Designing an antibody Fv against NifW

The starting design is an antibody Fv modelled against NifW, the nitrogenase-stabilizing/protective protein of Rhodospirillum centenum.

Target sequence: MRLIDTLMRLSAAEEFFEVLAVPYDPAVLRVARLHILRRMGERLSGTDLAALPDGAVRALARSALEAAYAEFTRTRPIDARVFQVLKTARHPRGRSFVPLSSLRR

Starting design: VH: QVQLVQSGAEVKKPGASVKVSCKASGYTSTIYSMNWVRQAPRQGLEWMGMIKFNIGFTRYAQKFKDRVTMTRDTSTSTVYMELSSLRSEDTAVYYCARLVYDESDKPRFYWGQGTLVTVSS VL: DIVMTQTPLSLSVTPGQPASISCRSSESLLLVLGIIPLYWYLHKPGQPPQLLIYLASNRYSGVPDRFSGSGSGTDFTLKISRVEAEDVGVYYCMQSPQLPRTFGGGTKVEIK

Folding the sequences together gives this model.
């Protein structure tokens, strides 16, 4: 199966990160998953991926996902911290990240 | 085996429109772009635009943007190119082309047989 | 838009002699991993274009080894080591990944 076919069949944001080997913070995905995937799609919209070999498809898709994810981690550090402070004011859980290996299902 | 079969030759008058079809057969994936390329007499190959078959997304060359519409019918595996406000300089052979790679990173580049469109008074 | 400039416009070659066709792009065609989506086609009257070279330097299936492609960045060359009668036609380079896709102006190759 071509990589582009695999990518187009994915439904969960975590699957994109796993297939493309891009690490992520699950807390970021919980609040931003649809927007990250939209931005990834927008970054790739000018490229006809079906007309490229799998190596190029993987590299371009990984770069687009990394850039889309970084938009939210860079754009939202203050918002995420403010939100977390408000959420933890009563019963803090204390954990901000889940190791990538714990998302294997 | 993949085949791209286009509709037959057409003769049109200036100001009319033409709609050329391209039917794909022997193909299992819907994830590709169908391209339209034309060649007028004594001229080179000219890319007109493309449609992503699975989602219907289109891109048109600037020269044709105001006159071309590309659509597809997923139930018949058919792509259409419609060119409006025809002029004599639109007389050309029109090709559909699918430019994809297979699972082994080998190119699978297929072209339709071409459709002659003649625009004359 | 990427402009593809092809030279010469025509080429008359004695059978068995080499031919060389140049294609220059207005911008670099280099993609990630060293991939260069530049393609060479032969177009004969009454037939669809035939792919000869893909990704700048790879011969398409069934293409004789007298055809070779080379180049990087913005300058590309198609070479025919020994031109034969069946090689007559118009040769085009095409860049693929950037939309709109664009072709060179073509090079007509004739015998004699």
């Amino acid at each position: 199966m071509r990589l582009i076919d695999t990518l187009m069949r994915l439904s969960a944001a975590e699957e994109f990160f796993e297939v493309l080997a891009v690490p992520y913070d699950p807390a970021v995905l919980r609040v931003a998953r649809l927007h990250i995937l939209r931005r990834m799609g927008e970054r790739l919209s000018g490229t006809d991926l079906a007309a490229l070999p799998d190596g190029a498809v993987r590299a371009l898709a990984r770069s687009a996902l990394e850039a889309a994810y970084a938009e939210f981690t860079r754009t939202r550090p203050i918002d995420a911290r403010v939100f977390q402070v408000l959420k933890t004011a009563r019963h803090p859980r204390g954990r901000s990240f889940v190791p990538l290996s714990s998302l294997r299902r | 085996q993949v085949q791209l079969v286009q509709s037959g030759a057409e003769v049109k008058k200036p100001g009319a429109s033409v709609k050329v079809s391209c039917k794909a057969s022997g193909y299992t994936s819907t994830i590709y772009s169908m391209n339209w390329v034309r060649q007028a007499p004594r001229q080179g190959l000219e890319w007109m635009g493309m449609i992503k078959f699975n989602i219907g997304f289109t891109r048109y060359a600037q020269k044709f943007k105001d006159r071309v519409t590309m659509t597809r019918d997923t139930s018949t595996s058919t792509v259409y190119m419609e060119l409006s406000s025809l002029r004599s300089e639109d007389t050309a052979v029109y090709y559909c082309a699918r430019l994809v790679y297979d699972e082994s990173d080998k190119p699978r580049f297929y072209w339709g047989q071409g459709t002659l469109v003649t625009v004359s008074s | 838009d990427i402009v593809m400039t092809q030279t010469p416009l025509s080429l008359s070659v004695t059978p068995g002699q080499p031919a060389s066709i140049s294609c220059r792009s207005s911008e670099s065609l280099l993609l990630v991993l060293g991939i260069i989506p530049l393609y060479w086609y032969l177009h004969k009257p009454g037939q669809p274009p035939q792919l000869l070279i893909y990704l700048a330097s790879n011969r398409y299936s069934g293409v004789p080894d007298r055809f070779s492609g080379s180049g990087s960045g913005t300058d590309f060359t198609l070479k025919i080591s020994r031109v034969e009668a069946e090689d007559v036609g118009v040769y085009y380079c095409m860049q693929s990944p950037q939309l709109p896709r664009t072709f060179g102006g073509g090079t007509k190759v004739e015998i004699k």

Binder residues are marked HC (heavy chain) or LC (light chain), and numbering runs sequentially along each chain. HC I31 rests on target I4, D5 and M8 in a helix, and HC Y101 lies along target loop residues A51, L52 and P53. HC S33 and LC R101 hold target D48, while CDR-L1 covers the helix around target A56 and A59. Every structure here is computed, and every verdict on binding comes from a prediction rather than a measurement.

What does HC S29N/L99W/V100L do?

It scores slightly below the parent sequence, meaning the best design so far. HC N29 in CDR-H1 gains a hydrogen bond to target D5, but the larger CDR-H3 residues only graze target A50 and A51. Losing the packing and a backbone hydrogen bond at target A50 may outweigh the gain.

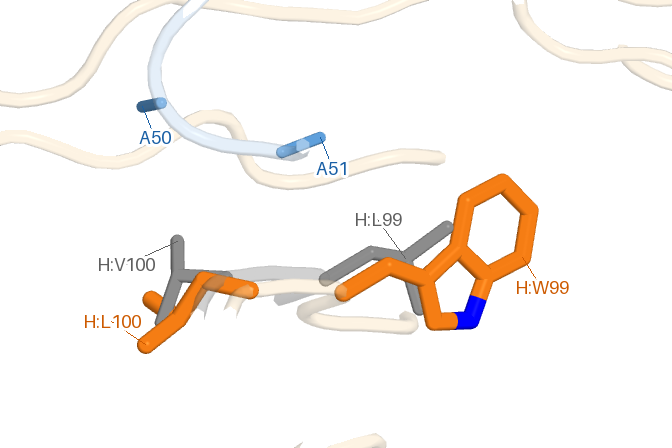
HC V100L/L99W beside target A50 and A51, with old side chains gray, new ones orange and target residues blue. Dashes in these pictures mark polar contacts in a single prediction; a bond that most other predictions lack is treated as absent in the text.

How does HC V100E with LC I35L fare?

It scores about level and is not kept. Leucine covers target A56 much as isoleucine does. The hold on target A50 loosens, perhaps offset by new contacts such as a hydrogen bond from HC T30 to target D5.

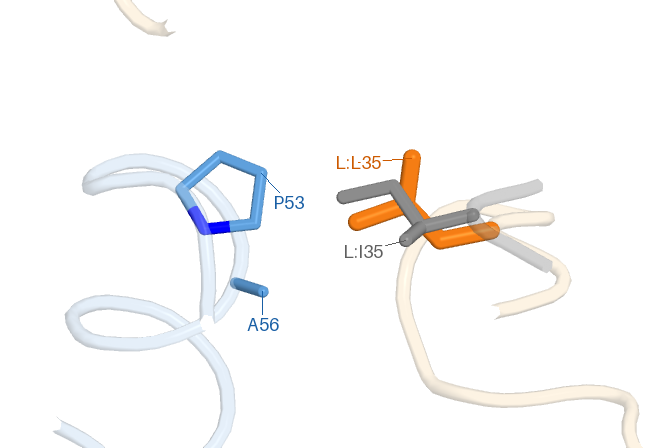
LC I35L with target P53 and A56.

What about HC I31V/V100E/E103S?

Predicted binding hardly changes, so the parent sequence stays. HC V31 keeps target D5 but loses I4 and M8, and HC S103 still touches target M1 and R2 without glutamate's hydrogen bond. New CDR-H2 contacts with target S101 and R104 may compensate.

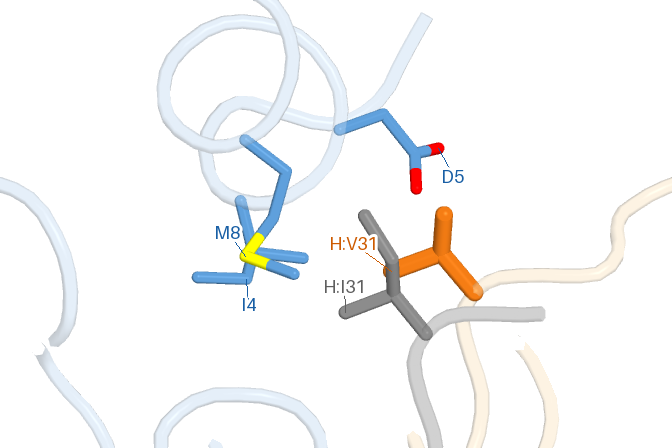
HC I31V with target I4, D5 and M8.

What follows from HC I31T/S33K/E103K?

This step is predicted to bind far more weakly, and its placement is too uncertain to read contacts from. Plausibly, polar threonine suits target I4 and M8 poorly, or lysine is too long to replace the serine at target D48.

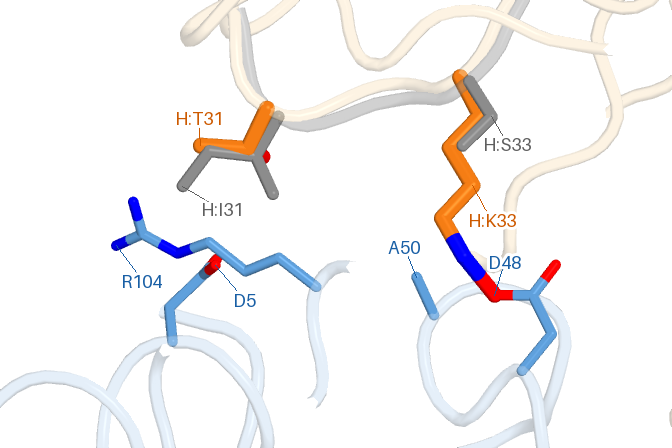
HC S33K/I31T with target D5, D48, A50 and R104, the old binder overlaid on the new pose.

How does HC L99M/D102N/D105N compare?

It is inferior by the score, with no reliable pose. In the parent sequence, HC D105 hydrogen-bonds to the backbone of target D54 despite their like charges. Removing that repulsion brings no net benefit alongside these other CDR-H3 mutations.

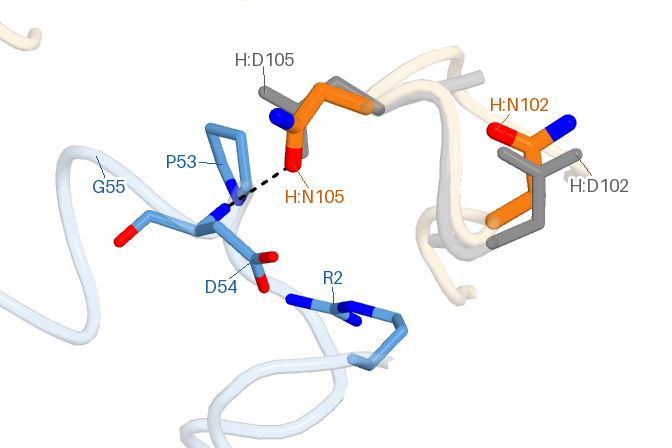
HC D105N/D102N with target R2, P53, D54 and G55.

What happens with HC V100E/E103S and LC P100L?

The design scores far above the parent sequence and replaces it. HC S103 stays against target M1 and R2, and HC E100 only brushes the surface. Target R2 trades its hydrogen bond with HC Y101 for bonds with HC S29 and the HC I31 backbone. LC L100 makes no lasting contact, but its neighbour LC L99 now meets target G46. Since the same HC mutations changed little alongside HC I31V, removing the proline may help by reshaping CDR-L3, though it is not tested alone.

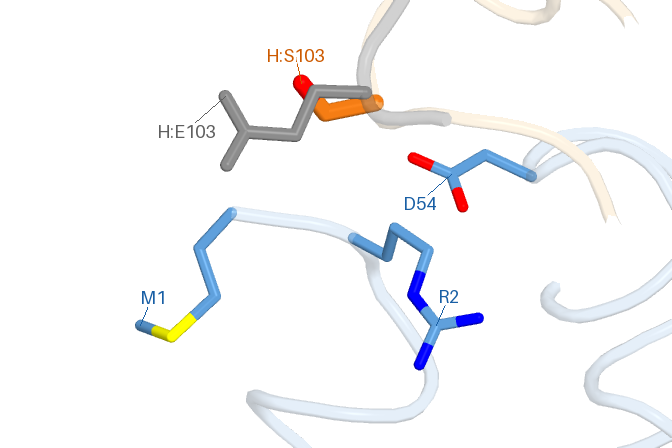
HC E103S with target M1, R2 and D54.

What does HC I31V do alone?

It is predicted to bind slightly more tightly and is carried forward. Valine keeps the backbone bond to target R2 and the nonpolar contact with I4 and M8, while dropping D5. The smaller branched side chain may fit this helix a little more comfortably.

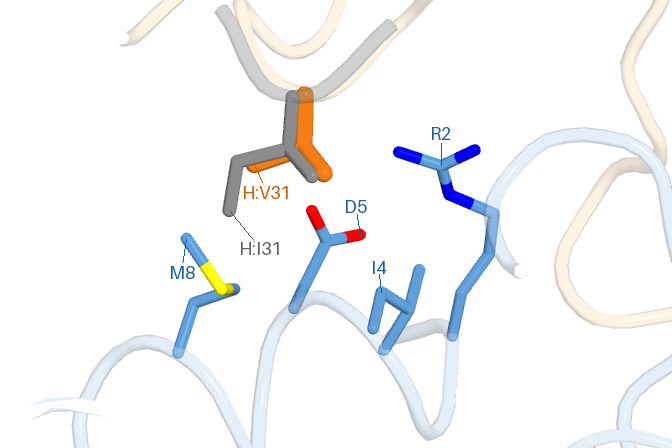
HC I31V with target R2, I4, D5 and M8.

Where does HC M50R/I55Y with LC R101N land?

It scores far below the parent sequence. HC Y55 in CDR-H2 newly reaches target M8 and R104, but LC N101 gives up the salt bridge to target D48, and HC R50 does not replace it. That loss is a likely cost, as are the vanished CDR-H1 bonds to target R2.

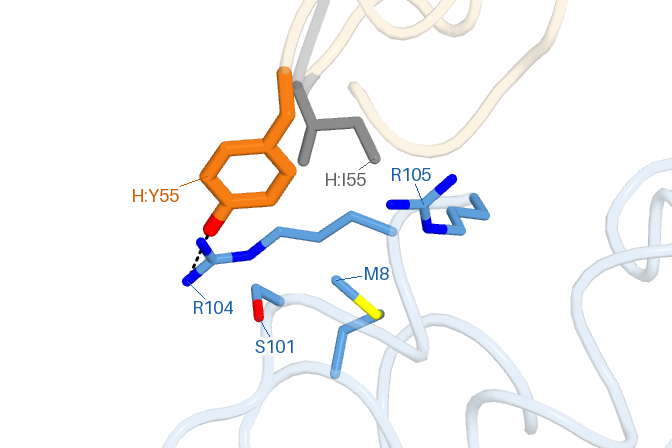
HC I55Y with target M8, S101, R104 and R105.

What is the effect of HC E100L/Y101T?

Predicted binding is much weaker. HC L100 remains marginal, while HC T101 hydrogen-bonds to target R2, A50 and A51 but loses the ring's packing on A51 and P53. CDR-H1 also releases target R2. Added hydrogen bonds apparently cannot cover these losses.

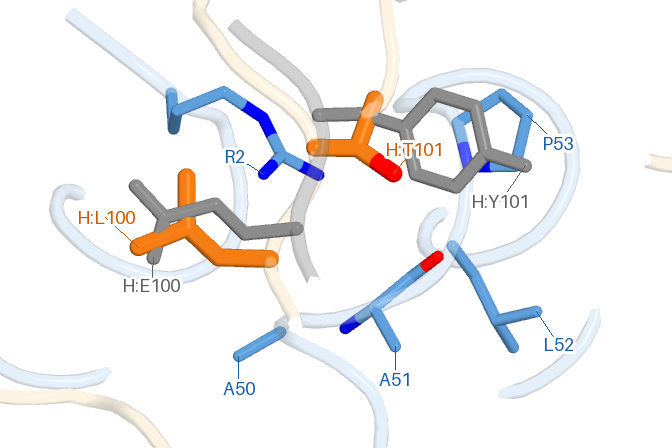
HC Y101T/E100L with target R2 and A50 to P53.

How about LC L99T?

The score is essentially unchanged, and leucine stays. Threonine keeps the backbone hydrogen bond with target G46 and the packing on G46 and D48, adding T47. This CDR-L3 position may work mostly through its backbone.

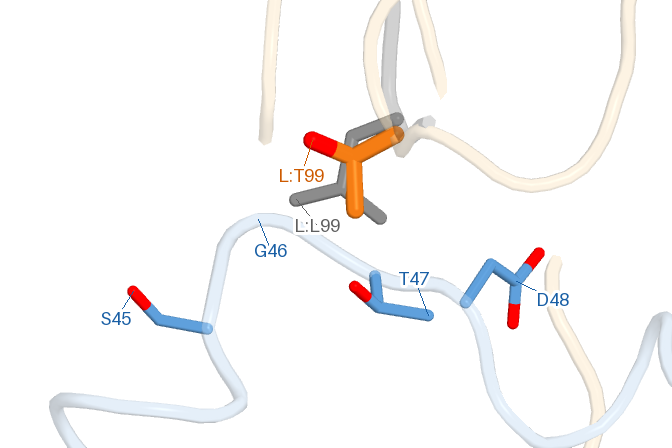
LC L99T with target S45 to D48.

What comes of HC V31D/Y101E/D105M?

This step is far inferior by the score and has no trustworthy placement. It puts acids where the parent sequence meets nonpolar target residues such as I4, M8 and L52, and burying charge there is probably costly.

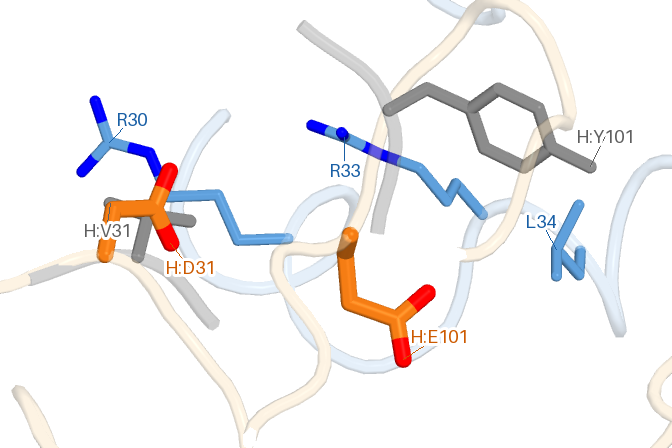
HC Y101E/V31D with target R30, R33 and L34, the old binder overlaid on the new pose.

How does HC L99W/Y101W fare?

It scores slightly above the parent sequence and takes its place. HC W101 keeps tyrosine's packing on target A51, L52 and P53, adds a hydrogen bond to the A51 backbone, and bonds to R2 through its own backbone as CDR-H1 lets go. LC P97 also gains contact with target T47 and D48. Because HC W99 only skims the target, HC W101 seems the likelier contributor, but the mutations are not separated.

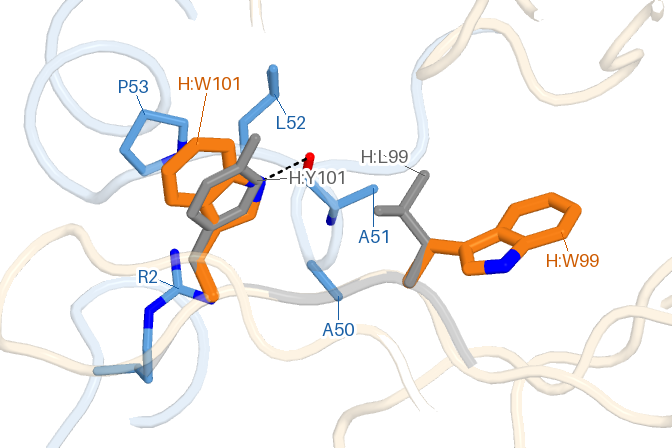
HC Y101W/L99W with target R2 and A50 to P53.

What does HC S29R/E100L change?

The design is predicted to bind more weakly. HC R29 turns serine's hydrogen bond with target D5 into a salt bridge, but brings positive charge beside target R2. HC L100 adds no packing. Repulsion, together with lost contacts at target I4, T47 and D48, may explain the drop.

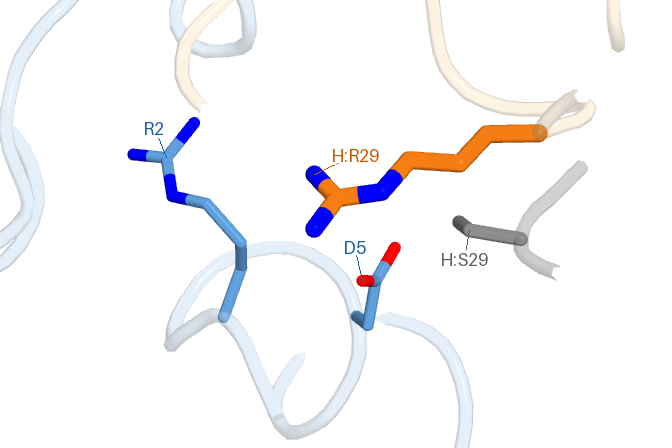
HC S29R with target R2 and D5.

And HC W101I/S103L?

It scores far below the parent sequence. HC I101 still touches target A51, L52 and P53, and HC L103 settles against M1 and R2. However, tryptophan's hydrogen bonds disappear, as does the HC D105 bond to target D54. A flat ring may support this loop better than a branched chain.

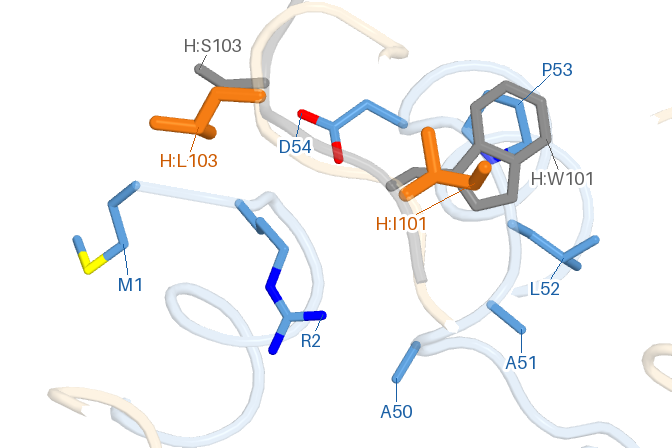
HC W101I/S103L with target M1, R2 and A50 to D54.

What happens with HC V31Y and LC V32M/R101N?

Much weaker binding is predicted. HC Y31 loses target I4, LC M32 exchanges target A56 and L60 for S63, and the salt bridge to target D48 goes. Both steps containing LC R101N fall sharply, which implicates that bridge without isolating it.

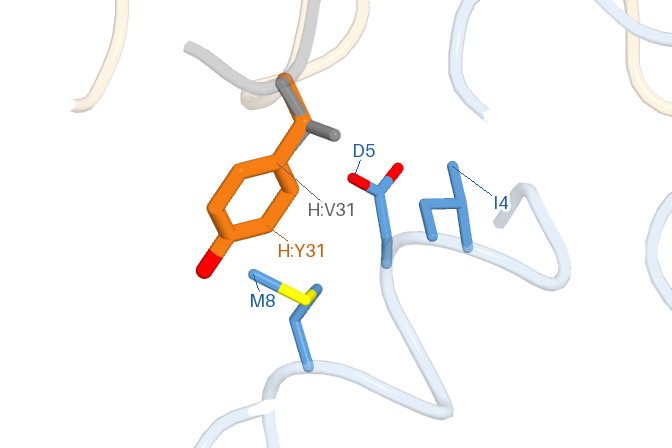
HC V31Y with target I4, D5 and M8.

What does HC V31K do?

By the score it is far inferior, and no dependable pose emerges. Although target D5 offers an opposite charge, the neighbouring I4 and M8 appear to call for a compact nonpolar partner.

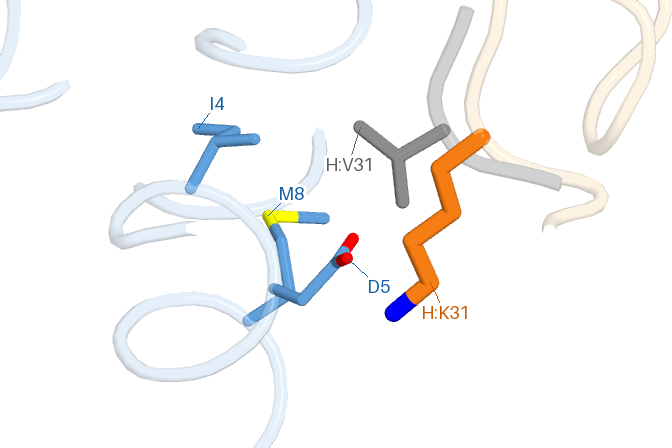
HC V31K with target I4, D5 and M8.

How does HC D105W compare?

It is predicted to bind far more weakly, with its placement unresolved. Aspartate sits against target P53 and hydrogen-bonds to the D54 backbone. A bulky indole probably cannot reproduce that close polar fit.

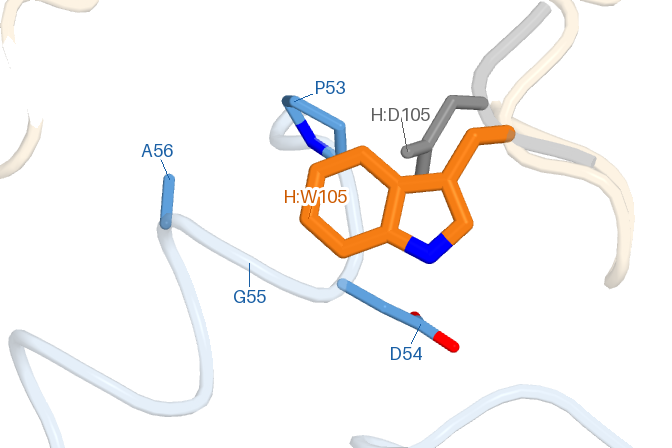
HC D105W with target P53 to A56.

Which design is best overall?

It carries HC I31V/L99W/V100E/Y101W/E103S and LC P100L. It scores far above the starting design, and its interface is predicted with moderate confidence.

Final design: VH: QVQLVQSGAEVKKPGASVKVSCKASGYTSTVYSMNWVRQAPRQGLEWMGMIKFNIGFTRYAQKFKDRVTMTRDTSTSTVYMELSSLRSEDTAVYYCARWEWDSSDKPRFYWGQGTLVTVSS VL: DIVMTQTPLSLSVTPGQPASISCRSSESLLLVLGIIPLYWYLHKPGQPPQLLIYLASNRYSGVPDRFSGSGSGTDFTLKISRVEAEDVGVYYCMQSPQLLRTFGGGTKVEIK

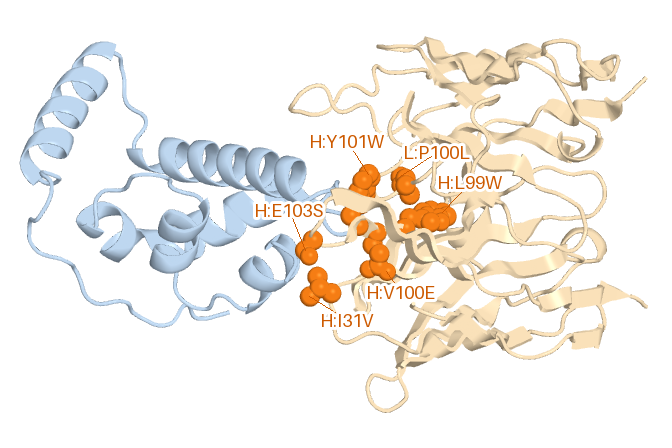
The final complex, with the target pale blue, the binder pale orange and side chains that differ from the start as orange spheres.

What does NifW want from a binder?

The predictions favor a compact nonpolar residue at HC 31 against target I4 and M8, and an aromatic ring at HC 101 along target A51 to P53. They favor keeping LC R101 and HC S33 at target D48, aspartate at HC 105 by the target D54 backbone, and small, polar HC S29 near target D5. The aliphatic CDR-L1 residues remain over target G55 to L60, while LC 99 accepts leucine or threonine. The largest gain comes from HC V100E/E103S together with LC P100L, so positions with little direct contact deserve attention too.

The predictions argue against charge or bulk at HC 31 and tryptophan at HC 105. Less directly, since the evidence comes from combined mutations, they disfavor losing the ring at HC 101, placing arginine beside target R2 and giving up the salt bridge to target D48.